# Side-chain swaps in a minibinder against a fungal DUF7582 protein

The target was a DUF7582 domain-containing protein from Agaricineae, and the sequence may represent just one domain of it. Its site combined helices and loops, mixing hydrophobic side chains with polar and charged ones.

Target sequence: MGNCFSGNKSDTGSLRDLFHRPGEVQPNLTAKEITAALEVVAKELQKRKQSVTIVAVGGAINTVLLKTRASTADVDFFGIDKRLPPGLTDAIKAAVKTVGINEGWLNNHTALFIDNDRINSLFAEAVNDNTIIFKKPGLTVLAAPWRYCLVAKLDKAGKSGAKAYDIDDAAAYLHELVKKTSGPVTKAKLRMWAKEFNISLSEGPVGRLATTYQAKYGKAGVID

Starting 87-residue minibinder: PVKLEIYKEGDNVYVKLSMMVGGKIQSVHYLYDIKSGKLIELSEKDSKELQKKIDSKNPNVKKLKQESLGEDNVLKDSRKIVKKVLQ

The two are predicted to dock like this:
């Protein structure tokens, strides 16, 4: 998944060319591959005397932390802002070479969709939750807050390109919330969180989540 | 993934398309021509001026919609969404 800004500074706008490129084959990264790659990144950052904290979203949480999926396409993250920390780009490339995985394995694409006036508070909430996916000198990877993970996944599940595992992923996030709050989540609360993050929430995915959660965990996860 | 944003300033409708490239957000701004339904890329000057208004939350520039698009048929899908938003 190595996206390059091909032909930057062309007289016709090279970004438009990127909008027409064909889709790519999705990689399948296991927890073992991701962890090995993160260890390489941590060592490279440590050599640079850097300490970077990033917050992961999506399937990497399900694969590495929750172990509810065998694999995921990438590790999607955001930081305290929307830019890559200075040494991270080189460290990511070192992991590609050392582990033999795709170039896009660790990326900040999700940052594009987080509002500028929300990203700091969302990052701080993740730090406060302190849900560690990976921690070694040089690199700390946290899970995003469960309420954000949940509504973001429900949004994806209601759109073109939804995957079969999206509702299962959401159910795993809901389970973490149910454990944390000692009870089910109301639909009103889901709508409130979606509104907070400027996410459109469809009734279909919410209904499928409720059904899937009940089937998996034997109790109601979503109530009216 | 591509971020679509639709803005209105007076009678003008603008589309901003963004993508994360090399860890940096890259964007292109278009004027949506209501008559033809086509997207006309803004000049560098006009793009920067529009972006300054957006960044400063200029009250004359209102965000009508935000959408996540796949990377295929981006311009075609954008035109369809803008048309739907405008009725």
């Amino acid at each position: 998944m190595g996206n390059c800004f091909s032909g930057n500074k062309s007289d016709t706008g090279s970004l438009r060319d990127l909008f027409h490129r064909p889709g790519e084959v999705q990689p399948n990264l296991t927890a073992k591959e991701i962890t090995a790659a993160l260890e390489v990144v941590a060592k490279e950052l440590q050599k640079r005397k850097q300490s970077v904290t990033i917050v992961a979203v999506g399937g990497a949480i399900n694969t590495v932390l929750l172990k509810t999926r065998a694999s995921t396409a990438d590790v999607d993250f955001f930081g305290i802002d929307k830019r890559l920390p200075p040494g991270l780009t080189d460290a990511i490339k070192a992991a590609v070479k050392t582990v033999g995985i795709n170039e896009g394995w660790l990326n900040n694409h999700t940052a594009l969709f987080i509002d500028n006036d929300r990203i700091n508070s969302l990052f701080a909430e993740a730090v406060n939750d302190n849900t560690i996916i990976f921690k070694k000198p040089g690199l700390t990877v946290l899970a995003a807050p469960w309420r954000y993970c949940l509504v973001a996944k429900l949004d994806k599940a209601g759109k073109s390109g939804a995957k079969a595992y999206d509702i299962d992923d959401a159910a795993a996030y809901l389970h973490e919330l149910v454990k944390k709050t000692s009870g089910p989540v109301t639909k009103a609360k889901l709508r409130m969180w979606a509104k907070e993050f400027n996410i459109s929430l469809s009734e279909g995915p919410v209904g499928r989540l409720a059904t899937t959660y009940q089937a998996k965990y034997g109790k109601a996860g979503v109530i009216d | 993934p591509v971020k679509l944003e639709i803005y209105k300033e007076g009678d003008n409708v603008y589309v901003k398309l963004s993508m994360m490239v090399g860890g940096k957000i890259q964007s292109v701004h278009y004027l949506y021509d209501i008559k033809s339904g086509k997207l006309i890329e803004l000049s560098e000057k006009d793009s920067k001026e529009l972006q300054k208004k957006i960044d400063s939350k200029n009250p004359n520039v209102k965000k009508l919609k935000q959408e996540s698009l796949g990377e295929d048929n981006v311009l075609k899908d954008s035109r369809k969404i803008v048309k739907k938003v405008l009725q």

Every structure described here, and every gain, loss or neutral effect, was computed rather than measured. In each trial a script made swaps in the best binder so far, called the reference.

## Trial 1: K3N, S18N, M20N, V21I

Binder Lys3 lay against target Leu112 and Phe113, hydrogen-bonding to the Leu112 backbone, while binder Met20 rested on target Asn108, His109, Ala111 and Leu112. Binder Ser18 and Val21 only grazed the target.

Introduced into this binder, the four swaps were a large setback for predicted binding, and no reliable pose emerged. Short, polar asparagines probably could not replace the long chains at positions 3 and 20.

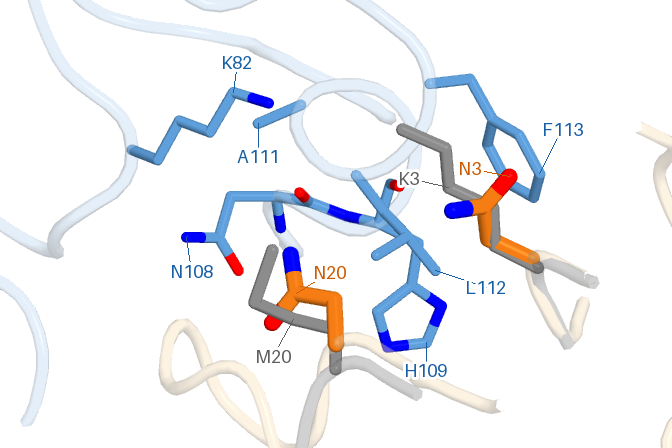
M20N and K3N on the earlier pose near target Lys82, Asn108, His109, Leu112 and Phe113, with old side chains gray, new ones orange and target residues blue. Only one of the repeated predictions is pictured each time, with dashes for its possible hydrogen bonds; the text follows the consensus of the predictions, so the two can differ.

## Trial 2: V2A, K3H, M20D, E71Y

Besides binder Lys3 and Met20, this set replaced Val2, which touched target Phe19, and Glu71, which formed a salt bridge with target Arg21.

When placed in the reference, these swaps shifted predicted binding sharply for the worse, leaving no trustworthy pose. Putting a charge on Met20's largely nonpolar patch was one plausible cause among several.

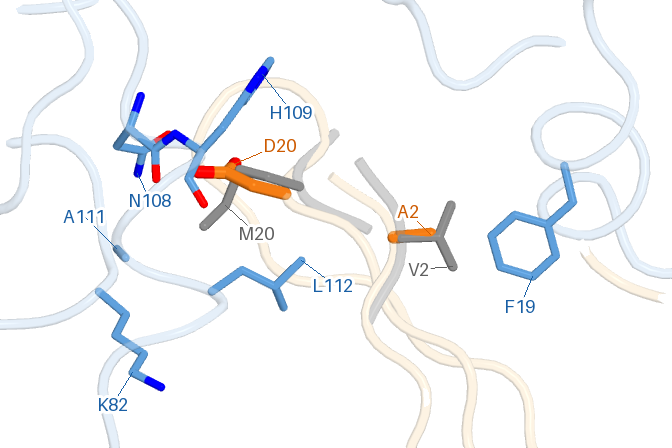
M20D and V2A on the earlier pose, near target Phe19, Asn108, His109 and Leu112.

## Trial 3: G23Y, V74P

Binder Gly23, in a loop, made only a backbone hydrogen bond to target Asn108. Binder Val74, in the second helix, touched target Phe19.

Grafting the pair onto the reference improved its predicted grip, and both were carried forward. In a shifted pose, Tyr23 kept the backbone bond, packed against target Leu84, Thr89, Ile92 and Asn108, and hydrogen-bonded to the Leu106 backbone. Pro74 still touched target Phe19. The ring probably filled space that glycine left empty, although neither swap was tested alone.

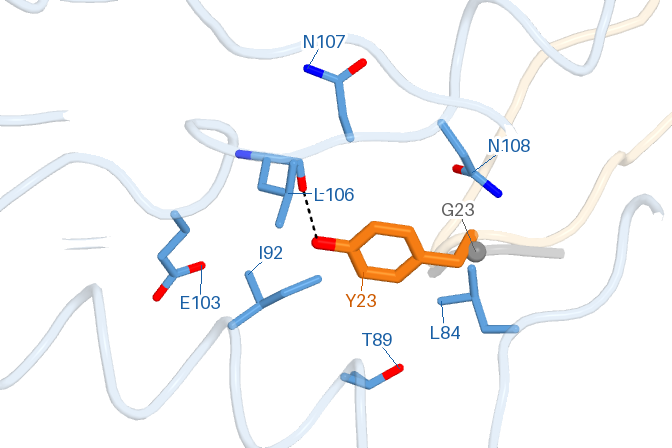
G23Y among target Leu84, Thr89, Ile92, Leu106 and Asn108.

## Trial 4: M20F, Y23G

Binder Met20 lay on target Asn108, His109 and Leu112, and binder Tyr23 reached target Leu84, Thr89 and Ile92.

Together the swaps were a major setback for predicted binding, with no dependable pose. Removing the tyrosine presumably hurt, but the starting design had docked with glycine there, so rigid phenylalanine may also have fitted poorly in place of flexible methionine.

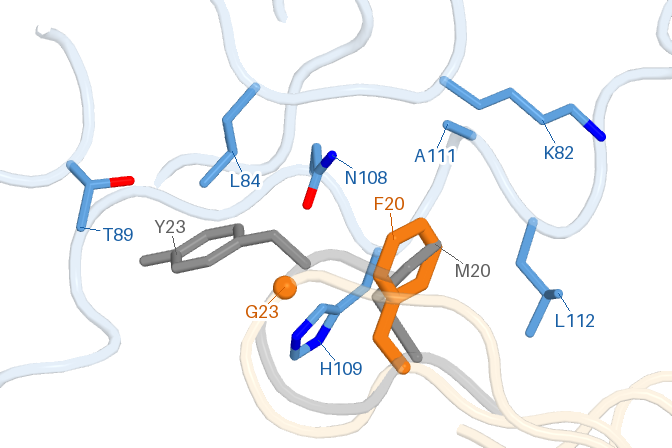
M20F and Y23G near target Leu84, Thr89, Asn108, His109 and Leu112.

## Trial 5: K3H

Binder Lys3, on the first strand, still lay along target Leu112 and Phe113 and bonded to the Leu112 backbone.

This swap alone shifted predicted binding strongly for the worse, and the binder could not be placed with confidence. Shorter, stiffer histidine probably could not both cover those side chains and reach the backbone.

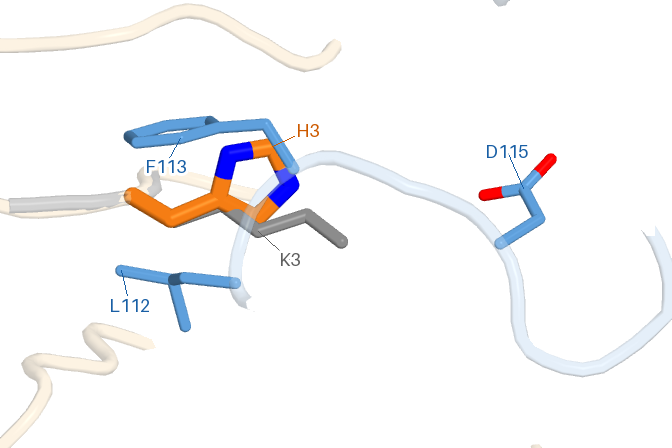
K3H on the earlier pose, beside target Leu112, Phe113 and Asp115.

## Trial 6: S27G, Y30F, E44D, Q66A

Binder Glu44 rested on target Ser10. The other three made glancing contacts with the target: Ser27 with Leu15, Tyr30 with Phe19, and Gln66 with Phe113 and Asn198.

Grafting these onto the reference loosened its predicted grip. The pose moved, Gly27 and Phe30 had no lasting partners, and Asp44 and Ala66 merely brushed target Thr12 and Asn198, respectively. Every swap trimmed a side chain, so small losses may have added up.

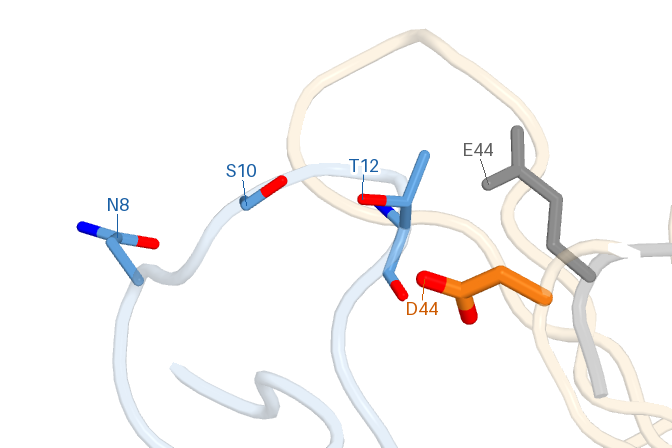
E44D near target Asn8, Ser10 and Thr12.

## Trial 7: Q66W

Binder Gln66, on the fifth strand, only skimmed target Phe113 and Asn198.

Introduced by itself, Q66W was a large improvement for predicted binding and joined the reference. Trp66 packed against target Phe113, Asp115 and Asn198, hydrogen-bonded to Asp115, and bonded through its backbone to Asn198. The indole probably suited this mixed patch by pairing a broad nonpolar face with an NH donor. As the pose shifted, the binder gained contacts with target Arg21 and lost some with Asn108.

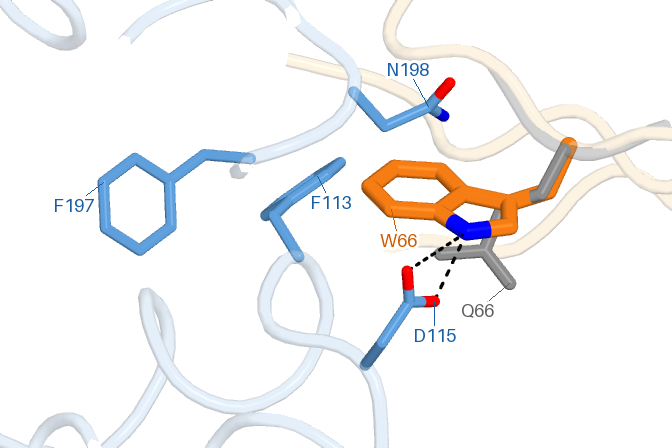
Q66W with the old binder laid onto the new pose, beside target Phe113, Asp115, Phe197 and Asn198.

## Trial 8: I25L, Y30H, W66R, L75A

Binder Trp66 held its new patch, and binder Leu75 touched target Asp11 and Leu18. Binder Ile25 and Tyr30 grazed target Leu112 and Leu18, respectively.

Placed in the reference, this set shifted predicted binding far in the unfavorable direction. The pose changed, with binder His30 and Ala75 meeting target Thr12. Arg66 formed a salt bridge with target Asp115 and bonded to the Phe113 and Asn198 backbones. Those polar links may have been a poor trade for the indole's surface, though the other swaps could have contributed.

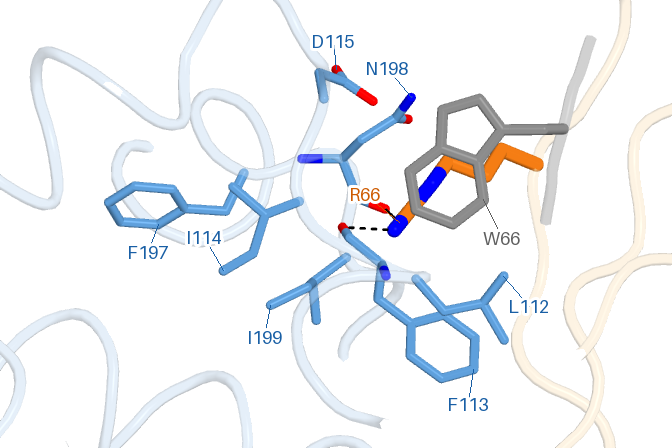
W66R beside target Phe113, Asp115, Phe197 and Asn198.

## Trial 9: K3I

Binder Lys3 retained its hold on target Leu112 and Phe113, but sat near the like charge of target Lys82.

Grafting K3I onto the reference greatly loosened its predicted grip, and no convincing pose remained. Any relief from repulsion was apparently outweighed. Like histidine, isoleucine lacked lysine's reach and terminal amine.

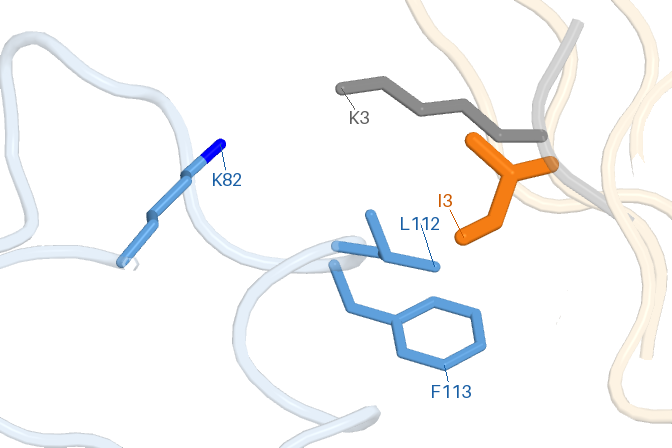
K3I near target Lys82, Leu112 and Phe113.

## Trial 10: S18I, Y23N, E41Y, W66F

Binder Tyr23 contacted target Leu84, Ile92, Leu106 and Asn107, while binder Trp66 bonded to target Asp115. Binder Ser18 and Glu41 touched the target only lightly.

The combination was a severe setback for predicted binding and gave no reliable pose. Asparagine lacked tyrosine's ring and phenylalanine lacked tryptophan's donor, so two anchors were probably weakened at once.

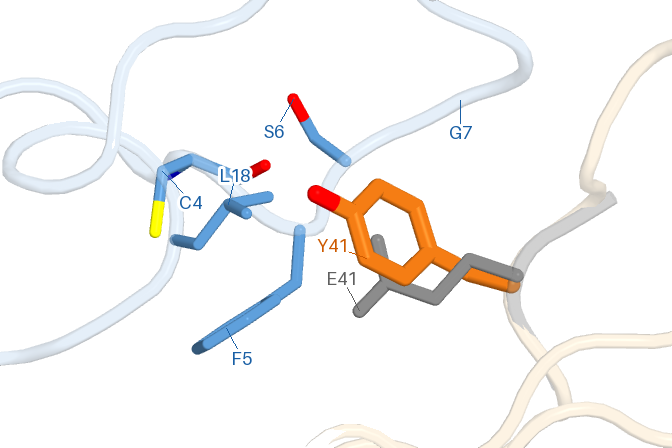
E41Y on the earlier pose, near target Cys4, Phe5, Ser6, Gly7 and Leu18.

## Trial 11: L69V, R79Q

Binder Leu69 brushed target Lys159, and binder Arg79 formed a salt bridge with target Asp11.

These swaps left predicted binding about where it was and were not kept. Neither new residue held a steady contact, although binder Asp77 gained a hydrogen bond to target Ser160. The salt bridge seemed dispensable, as solvent-exposed ones often are.

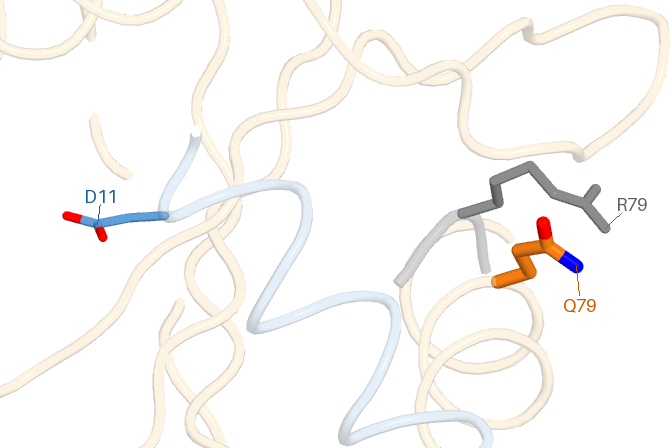
R79Q beside target Asp11.

## Trial 12: P1M

Binder Pro1, at the chain's tip, rested on target Phe113.

Grafting on P1M left the predicted grip essentially unchanged, so the reference stood. Met1 touched the same ring, and binder Ser68 gained a hydrogen bond to target Asp155. Either nonpolar side chain apparently sufficed.

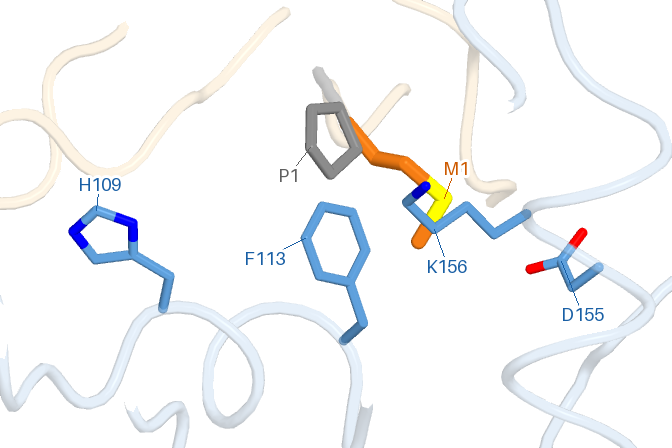
P1M near target His109, Phe113, Asp155 and Lys156.

## Trial 13: K3Y, S68A

Binder Lys3 and Ser68 both touched target Phe113, and Ser68 also bonded through its backbone to target Lys159.

Introduced together, the swaps were a large setback for predicted binding, with no credible pose. Given the earlier single swaps, losing Lys3 was the likelier cause, although losing the serine hydroxyl may have mattered too.

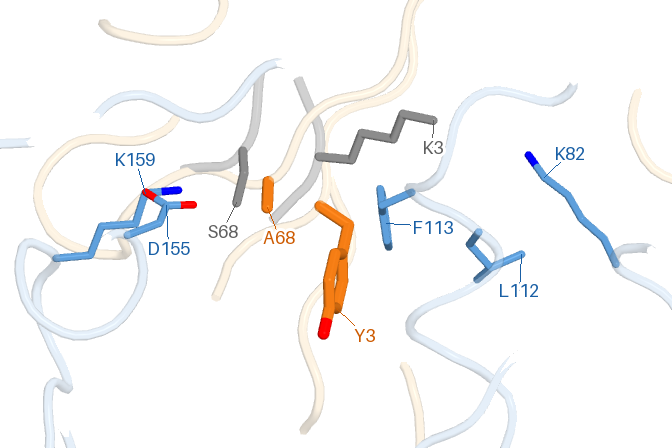
K3Y and S68A near target Lys82, Leu112, Phe113, Asp155 and Lys159.

## Trial 14: L17F, V21E, K76E, R79T

Binder Leu17 grazed target Leu18 and Phe19, and binder Val21 touched target Arg21. Binder Lys76 and Arg79 held target Asp11 through a backbone bond and a salt bridge, respectively.

The set left predicted binding roughly where it was and was dropped. In a shifted pose, binder Phe17 met target Leu15, while the other three had no steady partners. New contacts elsewhere may have offset the losses, and the Asp11 links again looked optional.

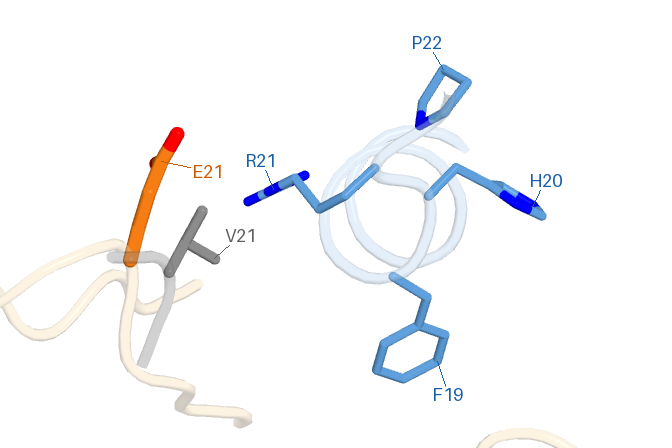
V21E near target Phe19, His20, Arg21 and Pro22.

## Trial 15: P1M, V2I, M19V, V28Q

Binder Pro1 lay on target Phe113. Binder Val2, Met19 and Val28 all touched target Phe19, with Val2 also reaching target Leu15, and Met19 both Leu15 and Arg21.

Grafting these onto the reference improved its predicted grip, and all four were kept. The pose shifted, with Met1 on target Phe113, Ile2 on target Phe19, and Val19 and Gln28 making only faint contacts. Binder Pro74 regained target Phe19, and binder Ser68 bonded to target Asp155. P1M alone had been neutral despite that same bond, so the contacts did not clearly explain the gain.

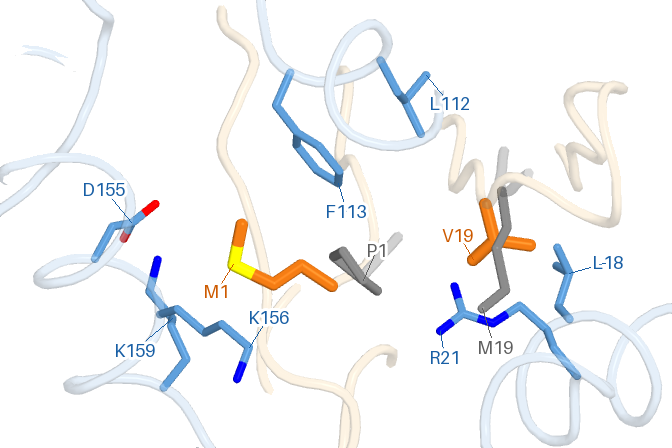
M19V and P1M near target Leu18, Arg21, Leu112, Phe113 and Asp155.

## Trial 16: V21W

Binder Val21, on the second strand, now had no steady target partner.

Introduced into this binder, V21W was a setback for predicted binding and was discarded. Trp21 reached target Phe19 and Arg21, but the pose moved and binder Pro74 lost target Phe19. The bulky ring may have displaced a better arrangement.

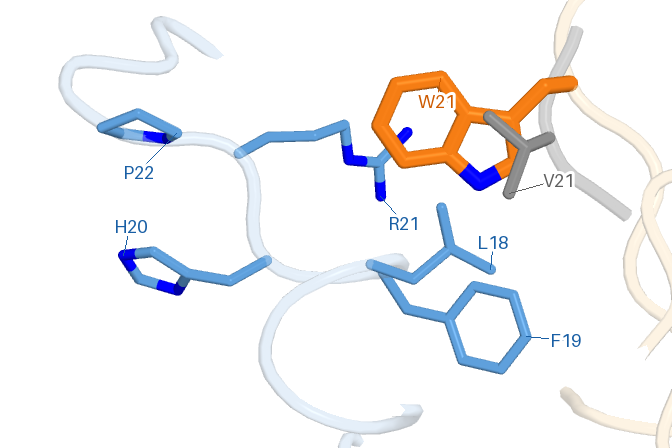
V21W near target Leu18, Phe19, His20, Arg21 and Pro22.

## What this target wants from a binder

The best design came from trial 15 and carried P1M, V2I, M19V, G23Y, V28Q, Q66W and V74P. Its modelled interface was confident, and its predicted binding far better than the start's.

Final sequence: MIKLEIYKEGDNVYVKLSVMVGYKIQSQHYLYDIKSGKLIELSEKDSKELQKKIDSKNPNVKKLKWESLGEDNPLKDSRKIVKKVLQ

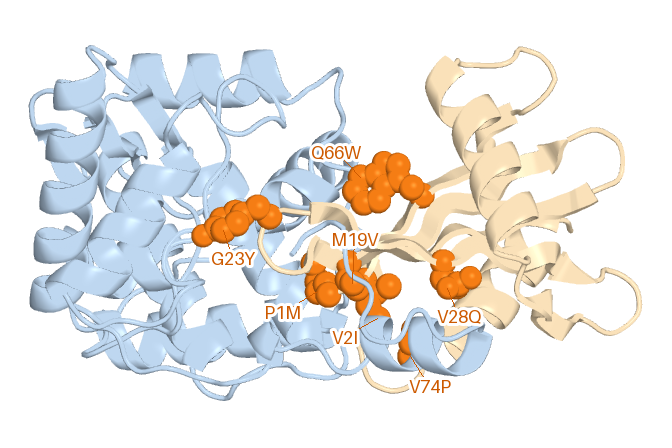
The final complex, with the target pale blue, the binder pale orange and side chains differing from the start as orange spheres.

The predictions favored a binder centered on target Leu112 and Phe113. Binder position 3 needed lysine's long chain and amine, and position 66 did best with tryptophan, covering target Phe113 while bonding to Asp115. Designs also fared well with tyrosine at binder position 23, against target Leu84 and Ile92, and flexible methionine at 20, over target His109 and Leu112, though neither was tested in isolation. Nonpolar binder residues at 2, 17 and 74 covered target Phe19, while binder Ser68 bonded to target Asp155 and Lys159.

The predictions argued against replacing binder Lys3, shrinking the aromatic anchors or putting tryptophan at binder position 21. They gave little reason to pursue a salt bridge with target Asp11.